A tyrosine on a β-strand, with small hydrophobic side chains and a glutamate nearby, marked the site on the ketosteroid isomerase-like protein of Hephaestia caeni against which a nanobody was varied. All structures and binding outcomes here were computed predictions, and none was measured in an assay.

Target sequence: MTDTPESMNLLADRFFTAVEAGDIDMIANIYAEDGIIWKSFDEIETTAAQSLAYLAGARGRLRDVKYKNIRRSVFAGGFVQQHRYTCIRRSDGKAFDFPACLVVTVQDNRFVRIEEYYDSTNRKELISGD

Starting nanobody: EVQLVESGGGLVQTGDSLRLSCAASGSISSSALWAWFRQAPGKQRELVARVMSDGSTYYADFAKVRFTISRDTAKQTVYLQMSSLRPEDTAVYYCAVFSSDGAYWGQGTQVTVSS

The two are predicted to dock like this:
């Protein structure tokens, strides 16, 4: 398995495209089974399984999920990505648009750790206010 | 305007210790992640260590035993204490700061470890 910058970019592209599409099967294939997702606003580690359950539920709560203004810096064993996350909440039509930064660790072509840096106010409203 | 300046690099011998410093000018979010990366000639840049806003740390496997990352929030400075240096640690070491608002990189400081 190659660890070239090109292969890392392809893997990252597949992941974010899958999230935009709500393609939970593709996301599950990219997550390592024991993968961990950490978020700066609550500083809680969640498992890949917990993240998949959240994303599956998000398909019913959110529409028009997009990653905009992507800037990515690839390094050996992972990448940093900055973007704006935008979506529309289905329950009330409220639009969300906030900046984020992710640091992703990759082993054997799978995401073993994601660290997400968000503004806590915007993110808390999105995940709790459905 | 944020700028990161690394210092503390140099030429040392196998087994020596070095302490790298990286100071930020301008205002850095208290929730930012501070990190050290390194890049050897002909190789991809690789993560060495990072310290998160809650103070927790994460290290690459090669760094877990020999390197320590720390920060001084009041001085907006991150450190990398390197011990038991080996020739394979020879690289340019880069400081980086990541937040929801952006990513900032230093220009790098050369560390060379002779056998």
């Amino acid at each position: 398995m190659t660890d070239t910058p090109e292969s890392m970019n392809l893997l990252a592209d597949r992941f974010f495209t899958a999230v935009e599409a709500g393609d939970i099967d593709m996301i599950a294939n990219i997550y390592a089974e024991d993968g961990i997702i950490w978020k700066s606003f609550d500083e809680i580690e969640t498992t890949a399984a917990q993240s998949l359950a959240y994303l599956a539920g998000a398909r019913g709560r959110l529409r028009d999920v997009k990653y905009k203004n992507i800037r990515r810096s690839v390094f050996a064993g992972g990448f940093v990505q900055q973007h704006r996350y935008t979506c529309i909440r289905r329950s009330d039509g409220k639009a969300f648009d906030f900046p984020a930064c992710l640091v992703v660790t990759v082993q054997d072509n799978r995401f073993v750790r994601i660290e997400e840096y968000y503004d806590s106010t915007n993110r808390k409203e999105l995940i709790s206010g459905d | 305007e944020v700028q990161l300046v690394e210092s503390g690099g140099g030429l040392v011998q196998t087994g020596d210790s070095l302490r790298l410093s990286c100071a930020a000018s301008g205002s850095i979010s208290s929730s930012a992640l501070w990190a050290w990366f390194r890049q050897a000639p002909g190789k991809q840049r690789e993560l060495v260590a990072r310290v998160m806003s809650d103070g927790s740390t994460y290290y690459a496997d090669f760094a877990k035993v020999r390197f320590t990352i720390s920060r001084d929030t009041a001085k907006q400075t991150v450190y990398l204490q390197m011990s038991s240096l080996r020739p394979e640690d020879t690289a340019v070491y880069y400081c980086a700061v990541f937040s929801s608002d952006g990513a900032y990189w230093g220009q790098g400081t050369q560390v060379t470890v002779s056998s």

Numbering is sequential along each chain, not by an antibody scheme. At the start, the binder's CDR1 met that tyrosine, target Y117. CDR2 faced target W38, E43, R113 and E115, while CDR3 reached target V80, Q82, P99 and Y118. Binder framework residues F37 and L47 rested on target F75. Each design was made from the current lead, initially this nanobody, and compared with it.

## Design 1: F to L at position 98

Binder F98, in CDR3, lay against target V80. Scoring placed the leucine mutation far below the current lead in predicted binding. The variant could not be positioned reliably. Since leucine is also hydrophobic, this spot probably depended on shape as well as greasiness.

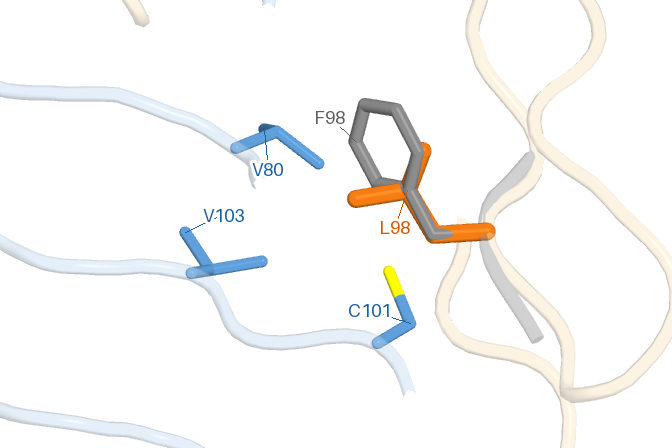
F to L at position 98, overlaid on the earlier pose, with the old side chain gray, the new one orange and target V80, C101 and V103 blue. Dashes in these pictures mark polar contacts in a single prediction; the text counts only contacts that most of the models share.

## Design 2: R to Y at position 50

Binder R50, in CDR2, formed a salt bridge with target E115, despite lying near the positive target R113. For tyrosine, the prediction read: probably a far worse binder. No dependable pose emerged. A neutral ring cannot supply an ion pair, which may explain the loss.

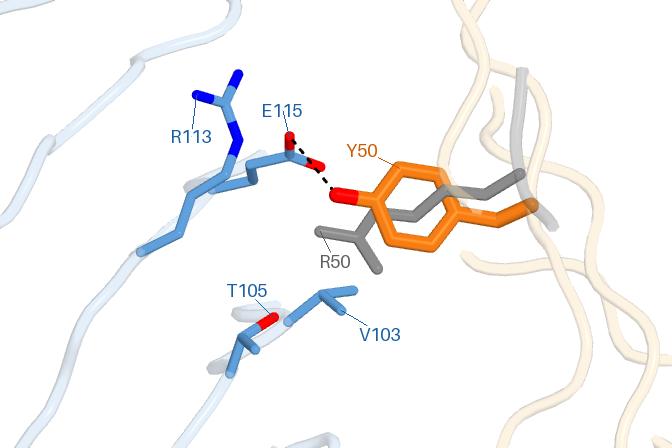
R to Y at position 50, with target V103, T105, R113 and E115.

## Design 3: R to N at position 50

The same arginine, partner of target E115, became a short, neutral amide. With asparagine, predicted binding weakened, and the binder's placement was uncertain. Both replacements suggested that attraction to E115 outweighed any repulsion from target R113.

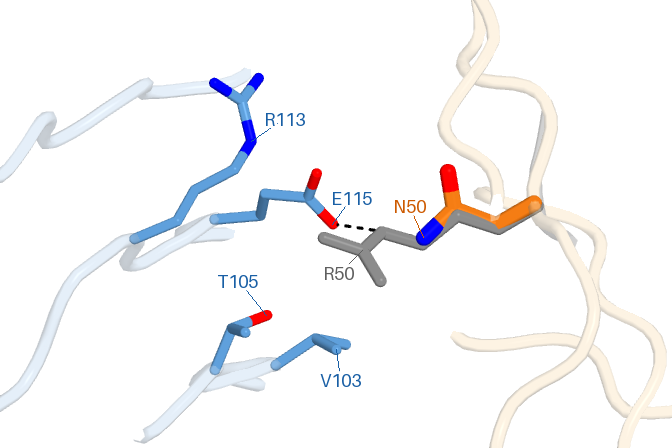
R to N at position 50, with target V103, T105, R113 and E115.

## Design 4: M to H at position 52

Binder M52, in CDR2, touched target W38 and E115. Should the binder carry histidine, its affinity was expected to hold roughly steady, so methionine stayed. H52 kept W38 and exchanged E115 for packing and a hydrogen bond with target Y117, apparently an even trade.

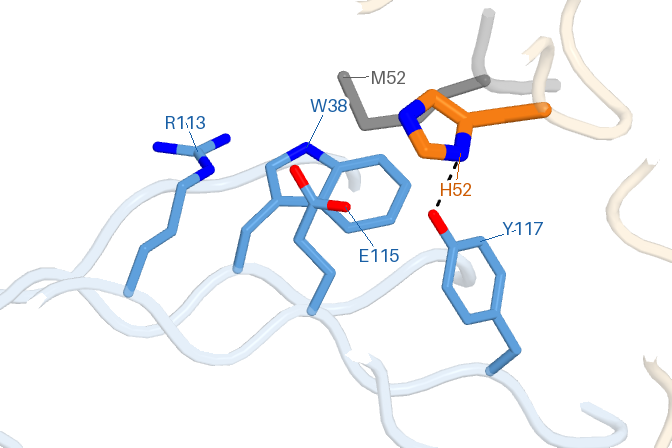
M to H at position 52, with target W38, R113, E115 and Y117.

## Design 5: F to H at position 98

Histidine replaced the binder phenylalanine resting on target V80. Its computed binding fell far below that of the current lead, with no trustworthy pose. A flat ring was seemingly not enough, perhaps because histidine's polar nitrogens are costly to bury against valine.

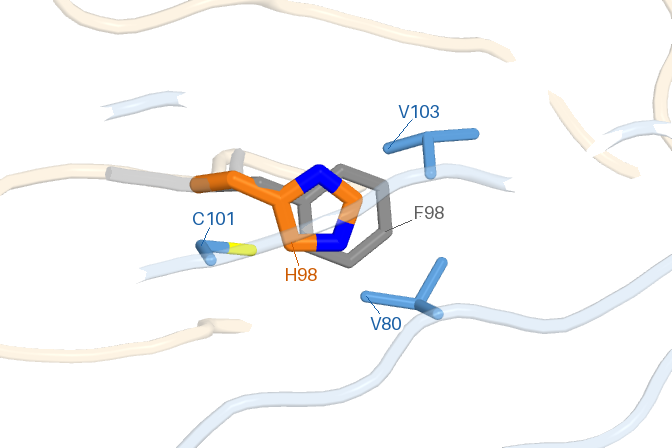
F to H at position 98, overlaid on the earlier pose, with target V80, C101 and V103.

## Design 6: F to K at position 98

Binder F98, against target V80, became a flexible, charged lysine. The computed verdict: probably a much poorer binder. The complex was too uncertain to read contacts from, but stripping water from a charge on a nonpolar patch was a plausible penalty.

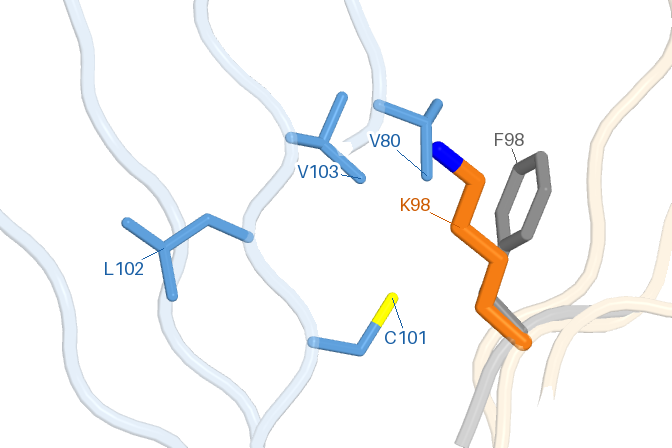
F to K at position 98, overlaid on the earlier pose, with target V80, C101, L102 and V103.

## Design 7: L to Y at position 33

Binder L33, in CDR1, leaned on target Y117. With tyrosine, modelled binding weakened sharply, and no convincing arrangement was found. The larger, rigid ring may not have fitted beside Y117.

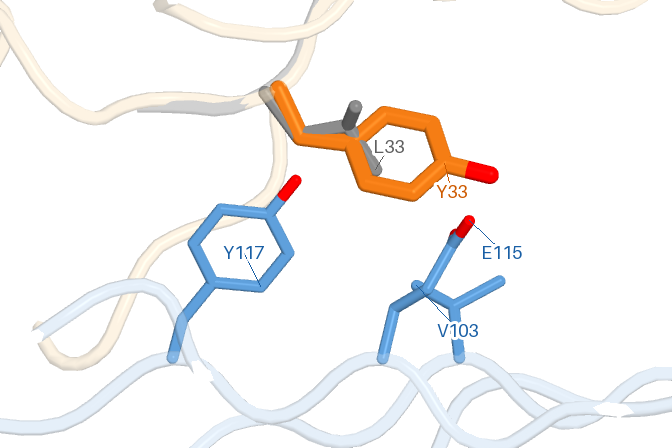
L to Y at position 33, with target V103, E115 and Y117.

## Design 8: L to M at position 33

This mutation also replaced the binder leucine on target Y117. Should the binder carry methionine, its affinity was predicted to rise, and this design became the current lead. M33 kept Y117 and also reached target V103. An unbranched, flexible chain could probably extend into hydrophobic space that leucine missed and tyrosine was too bulky to enter.

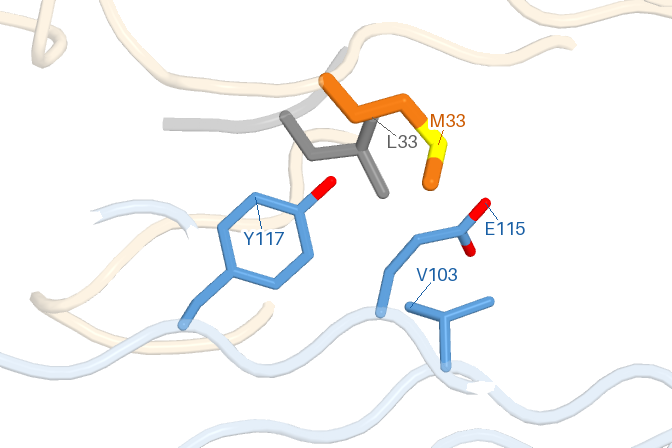
L to M at position 33, with target V103, E115 and Y117.

## Design 9: S to Y at position 53

Binder S53, in CDR2, made a hydrogen bond to target E43. The prediction placed tyrosine below the current lead. Y53 still bonded to E43 and added packing against it and target W38, so the contacts did not explain the decline.

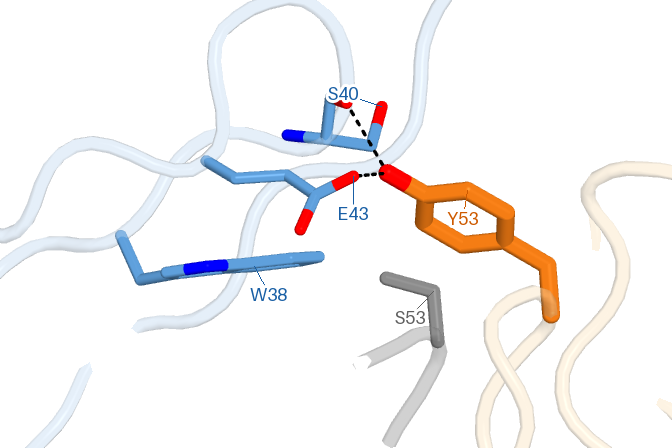
S to Y at position 53, with target W38, S40 and E43.

## Design 10: S to K at position 56 and S to M at position 99

Binder S56, in CDR2, had no consistent target contact, and S99, in CDR3, only grazed target C101 and Y117. The prediction for the pair: probably a far better binder. Both mutations entered the current lead.

K56 brushed target E45, M99 touched the same residues as lightly as serine had, and binder M33 gained packing on target E115. Lysine might have offered charge attraction, and methionine might have settled the loop. These faint contacts hardly accounted for so large a gain, however, and neither mutation was tested alone.

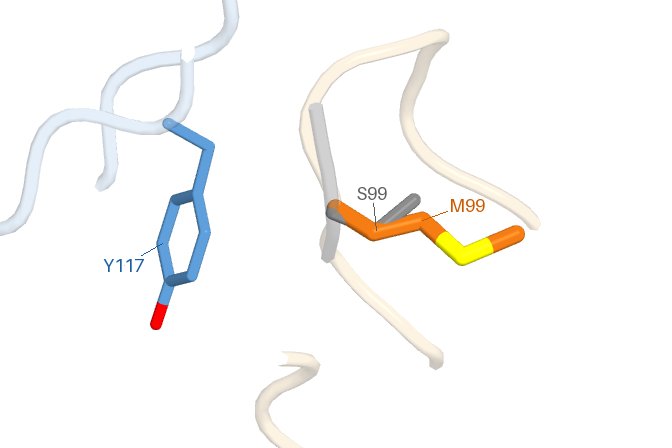
S to M at position 99, with target Y117.

## Design 11: F to L at position 98 and A to K at position 103

In the current lead, binder F98 covered target V80, C101 and V103, while binder A103, also in CDR3, met target Q82. With both mutations, predicted binding weakened greatly and the pose became unreliable. Leucine had already fared badly alone, so it may have sufficed, leaving lysine's effect unknown.

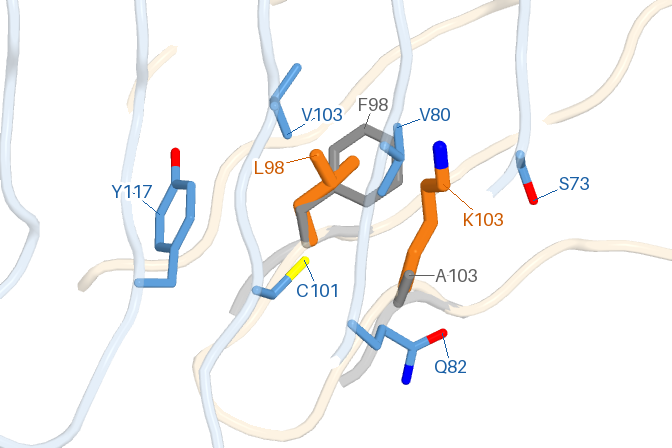
F to L at position 98 and A to K at position 103, overlaid on the earlier pose, with target V80, Q82, C101 and V103.

## Design 12: S to R at position 100

Binder S100, in CDR3, sat against the target loop residues Y118 and D119. Should the binder carry arginine, its affinity was expected to fall steeply. Yet R100 kept both contacts and formed a salt bridge with D119, while binder Y58 gained a hydrogen bond to target R113. The contacts left the loss unexplained, a reminder that a new salt bridge need not improve a design.

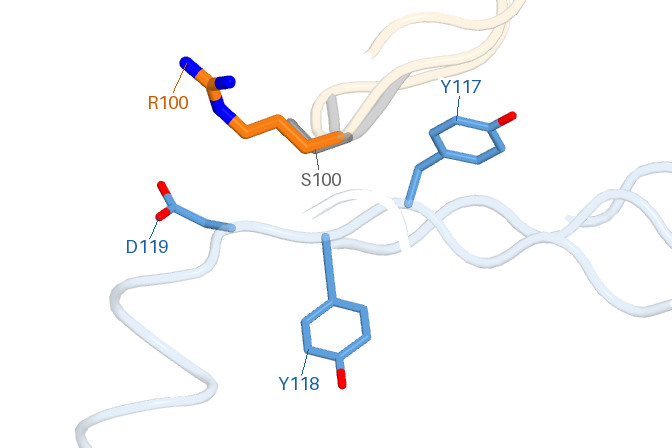
S to R at position 100, with target Y117, Y118 and D119.

## Design 13: S to H at position 53

Histidine replaced the binder serine that hydrogen-bonded to target E43. Scoring put its predicted binding far below the current lead's. Like tyrosine, H53 kept the bond and pressed against target W38 and E43, while binder M33 lost its contact with target E115. Both rings may have nudged the binder out of a fit that small serine allowed.

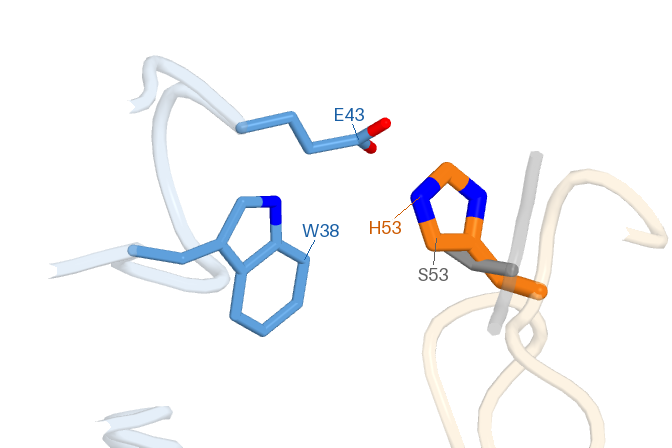
S to H at position 53, with target W38 and E43.

## Design 14: F to K at position 98

Lysine was tried in the newer background, where binder F98 touched target V80, C101 and V103. The computed reading: probably a far worse binder. Again there was no credible pose, consistent with a charge being unwelcome on this hydrophobic patch.

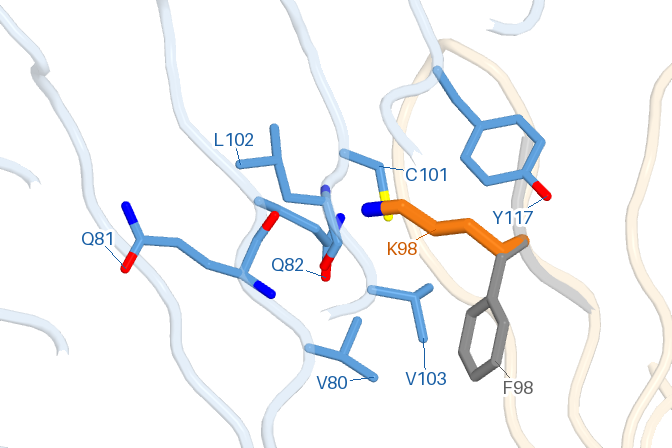
F to K at position 98, overlaid on the earlier pose, with target V80, C101, V103 and Y117.

## Design 15: F to I at position 98

Isoleucine replaced the binder ring lying over target V80, C101 and V103. With this mutation, predicted binding improved, and the design became the current lead.

I98 kept those contacts and added target Y117. Binder A103 traded packing on target Q82 for a backbone hydrogen bond to it, and binder framework residue W105 settled onto target S73 and V80. Binder M33 lost target E115, so that contact seemed dispensable. Isoleucine branches closer to the backbone than leucine does, and that shape may have filled the patch while letting neighbours approach.

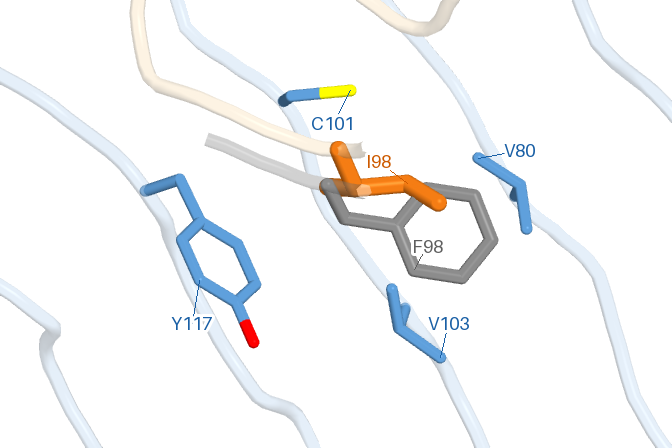
F to I at position 98, with target V80, C101, V103 and Y117.

## Design 16: M to L at position 99 and A to Y at position 103

Binder M99 skimmed target C101 and Y117, and binder A103 had its backbone hydrogen bond to target Q82. The prediction ranked the pair far below the current lead.

L99 kept the light contacts, while Y103 lay on target S73, V80 and Q82 without that bond. Binder W105 lost S73 and V80, and binder Q44 lost target P5. Tyrosine may have displaced the tryptophan, although the two mutations were not separated.

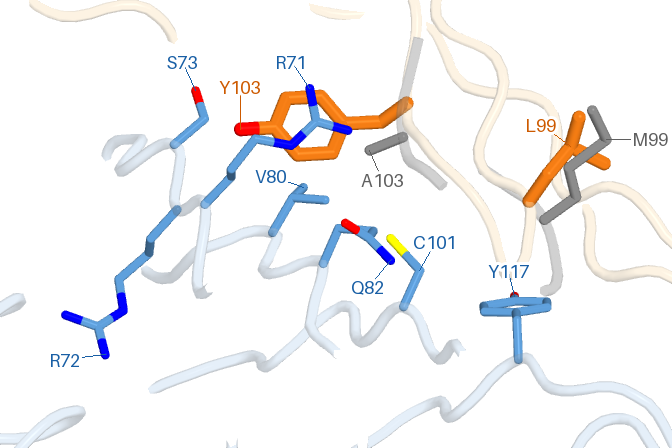
M to L at position 99 and A to Y at position 103, with target S73, V80, Q82, C101 and Y117.

## Design 17: S to Q at position 31 and S to R at position 100

Binder S31, in CDR1, just reached target Y117. Binder S100 touched target Y118 and shared a backbone-to-backbone hydrogen bond with target A100. Should the binder carry both mutations, its affinity was predicted to stay about level, and neither was kept.

Q31 grazed target S40, F41 and Y117. R100 lay against target Y118 and D119, without the backbone bond. Arginine alone had fared far worse in design 12, and either glutamine or the changed lead could have made the difference.

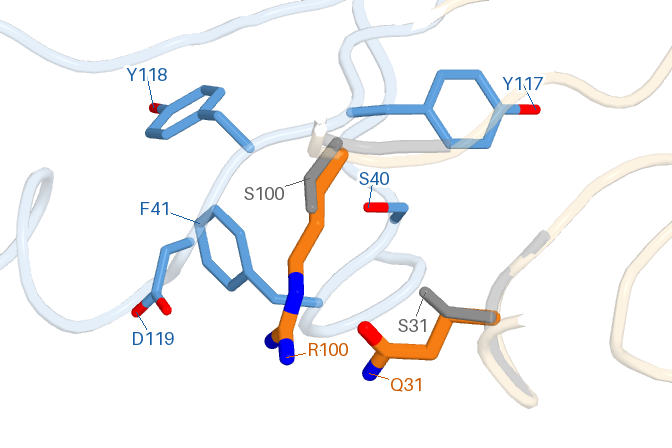
S to Q at position 31 and S to R at position 100, with target S40, F41, Y117, Y118 and D119.

## The final design

Design 15 was the best overall, with a confidently modelled interface and predicted binding far better than the start. It carried L to M at position 33, S to K at position 56, F to I at position 98 and S to M at position 99.

Final sequence: EVQLVESGGGLVQTGDSLRLSCAASGSISSSAMWAWFRQAPGKQRELVARVMSDGKTYYADFAKVRFTISRDTAKQTVYLQMSSLRPEDTAVYYCAVIMSDGAYWGQGTQVTVSS

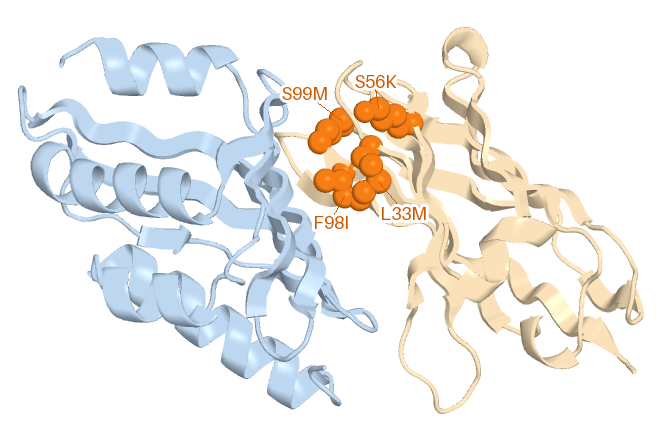
The final complex, with the target pale blue, the binder pale orange and side chains that differ from the start as orange spheres.

## What this target wanted

The predictions favored well-shaped hydrophobic side chains over target V80, C101, V103 and Y117: isoleucine at binder position 98 and flexible methionine at 33. In CDR2 they favored arginine at 50 for target E115 and small serine at 53 for target E43, while methionine or histidine at 52 served against target W38. Binder K56 and M99 were supported only as a pair.

The modelled interface also rested on the unmutated framework, with binder F37, R45 and L47 on target F75 and binder W105 on target S73 and V80. Small residues at binder positions 100 and 103, both making backbone hydrogen bonds, looked safest.

The predictions argued against leucine, histidine or lysine at binder position 98, against losing the arginine at 50, and against rings at 33, 53 and possibly 103. Larger side chains often added contacts without improving predicted binding, so fit appeared to matter more than bulk.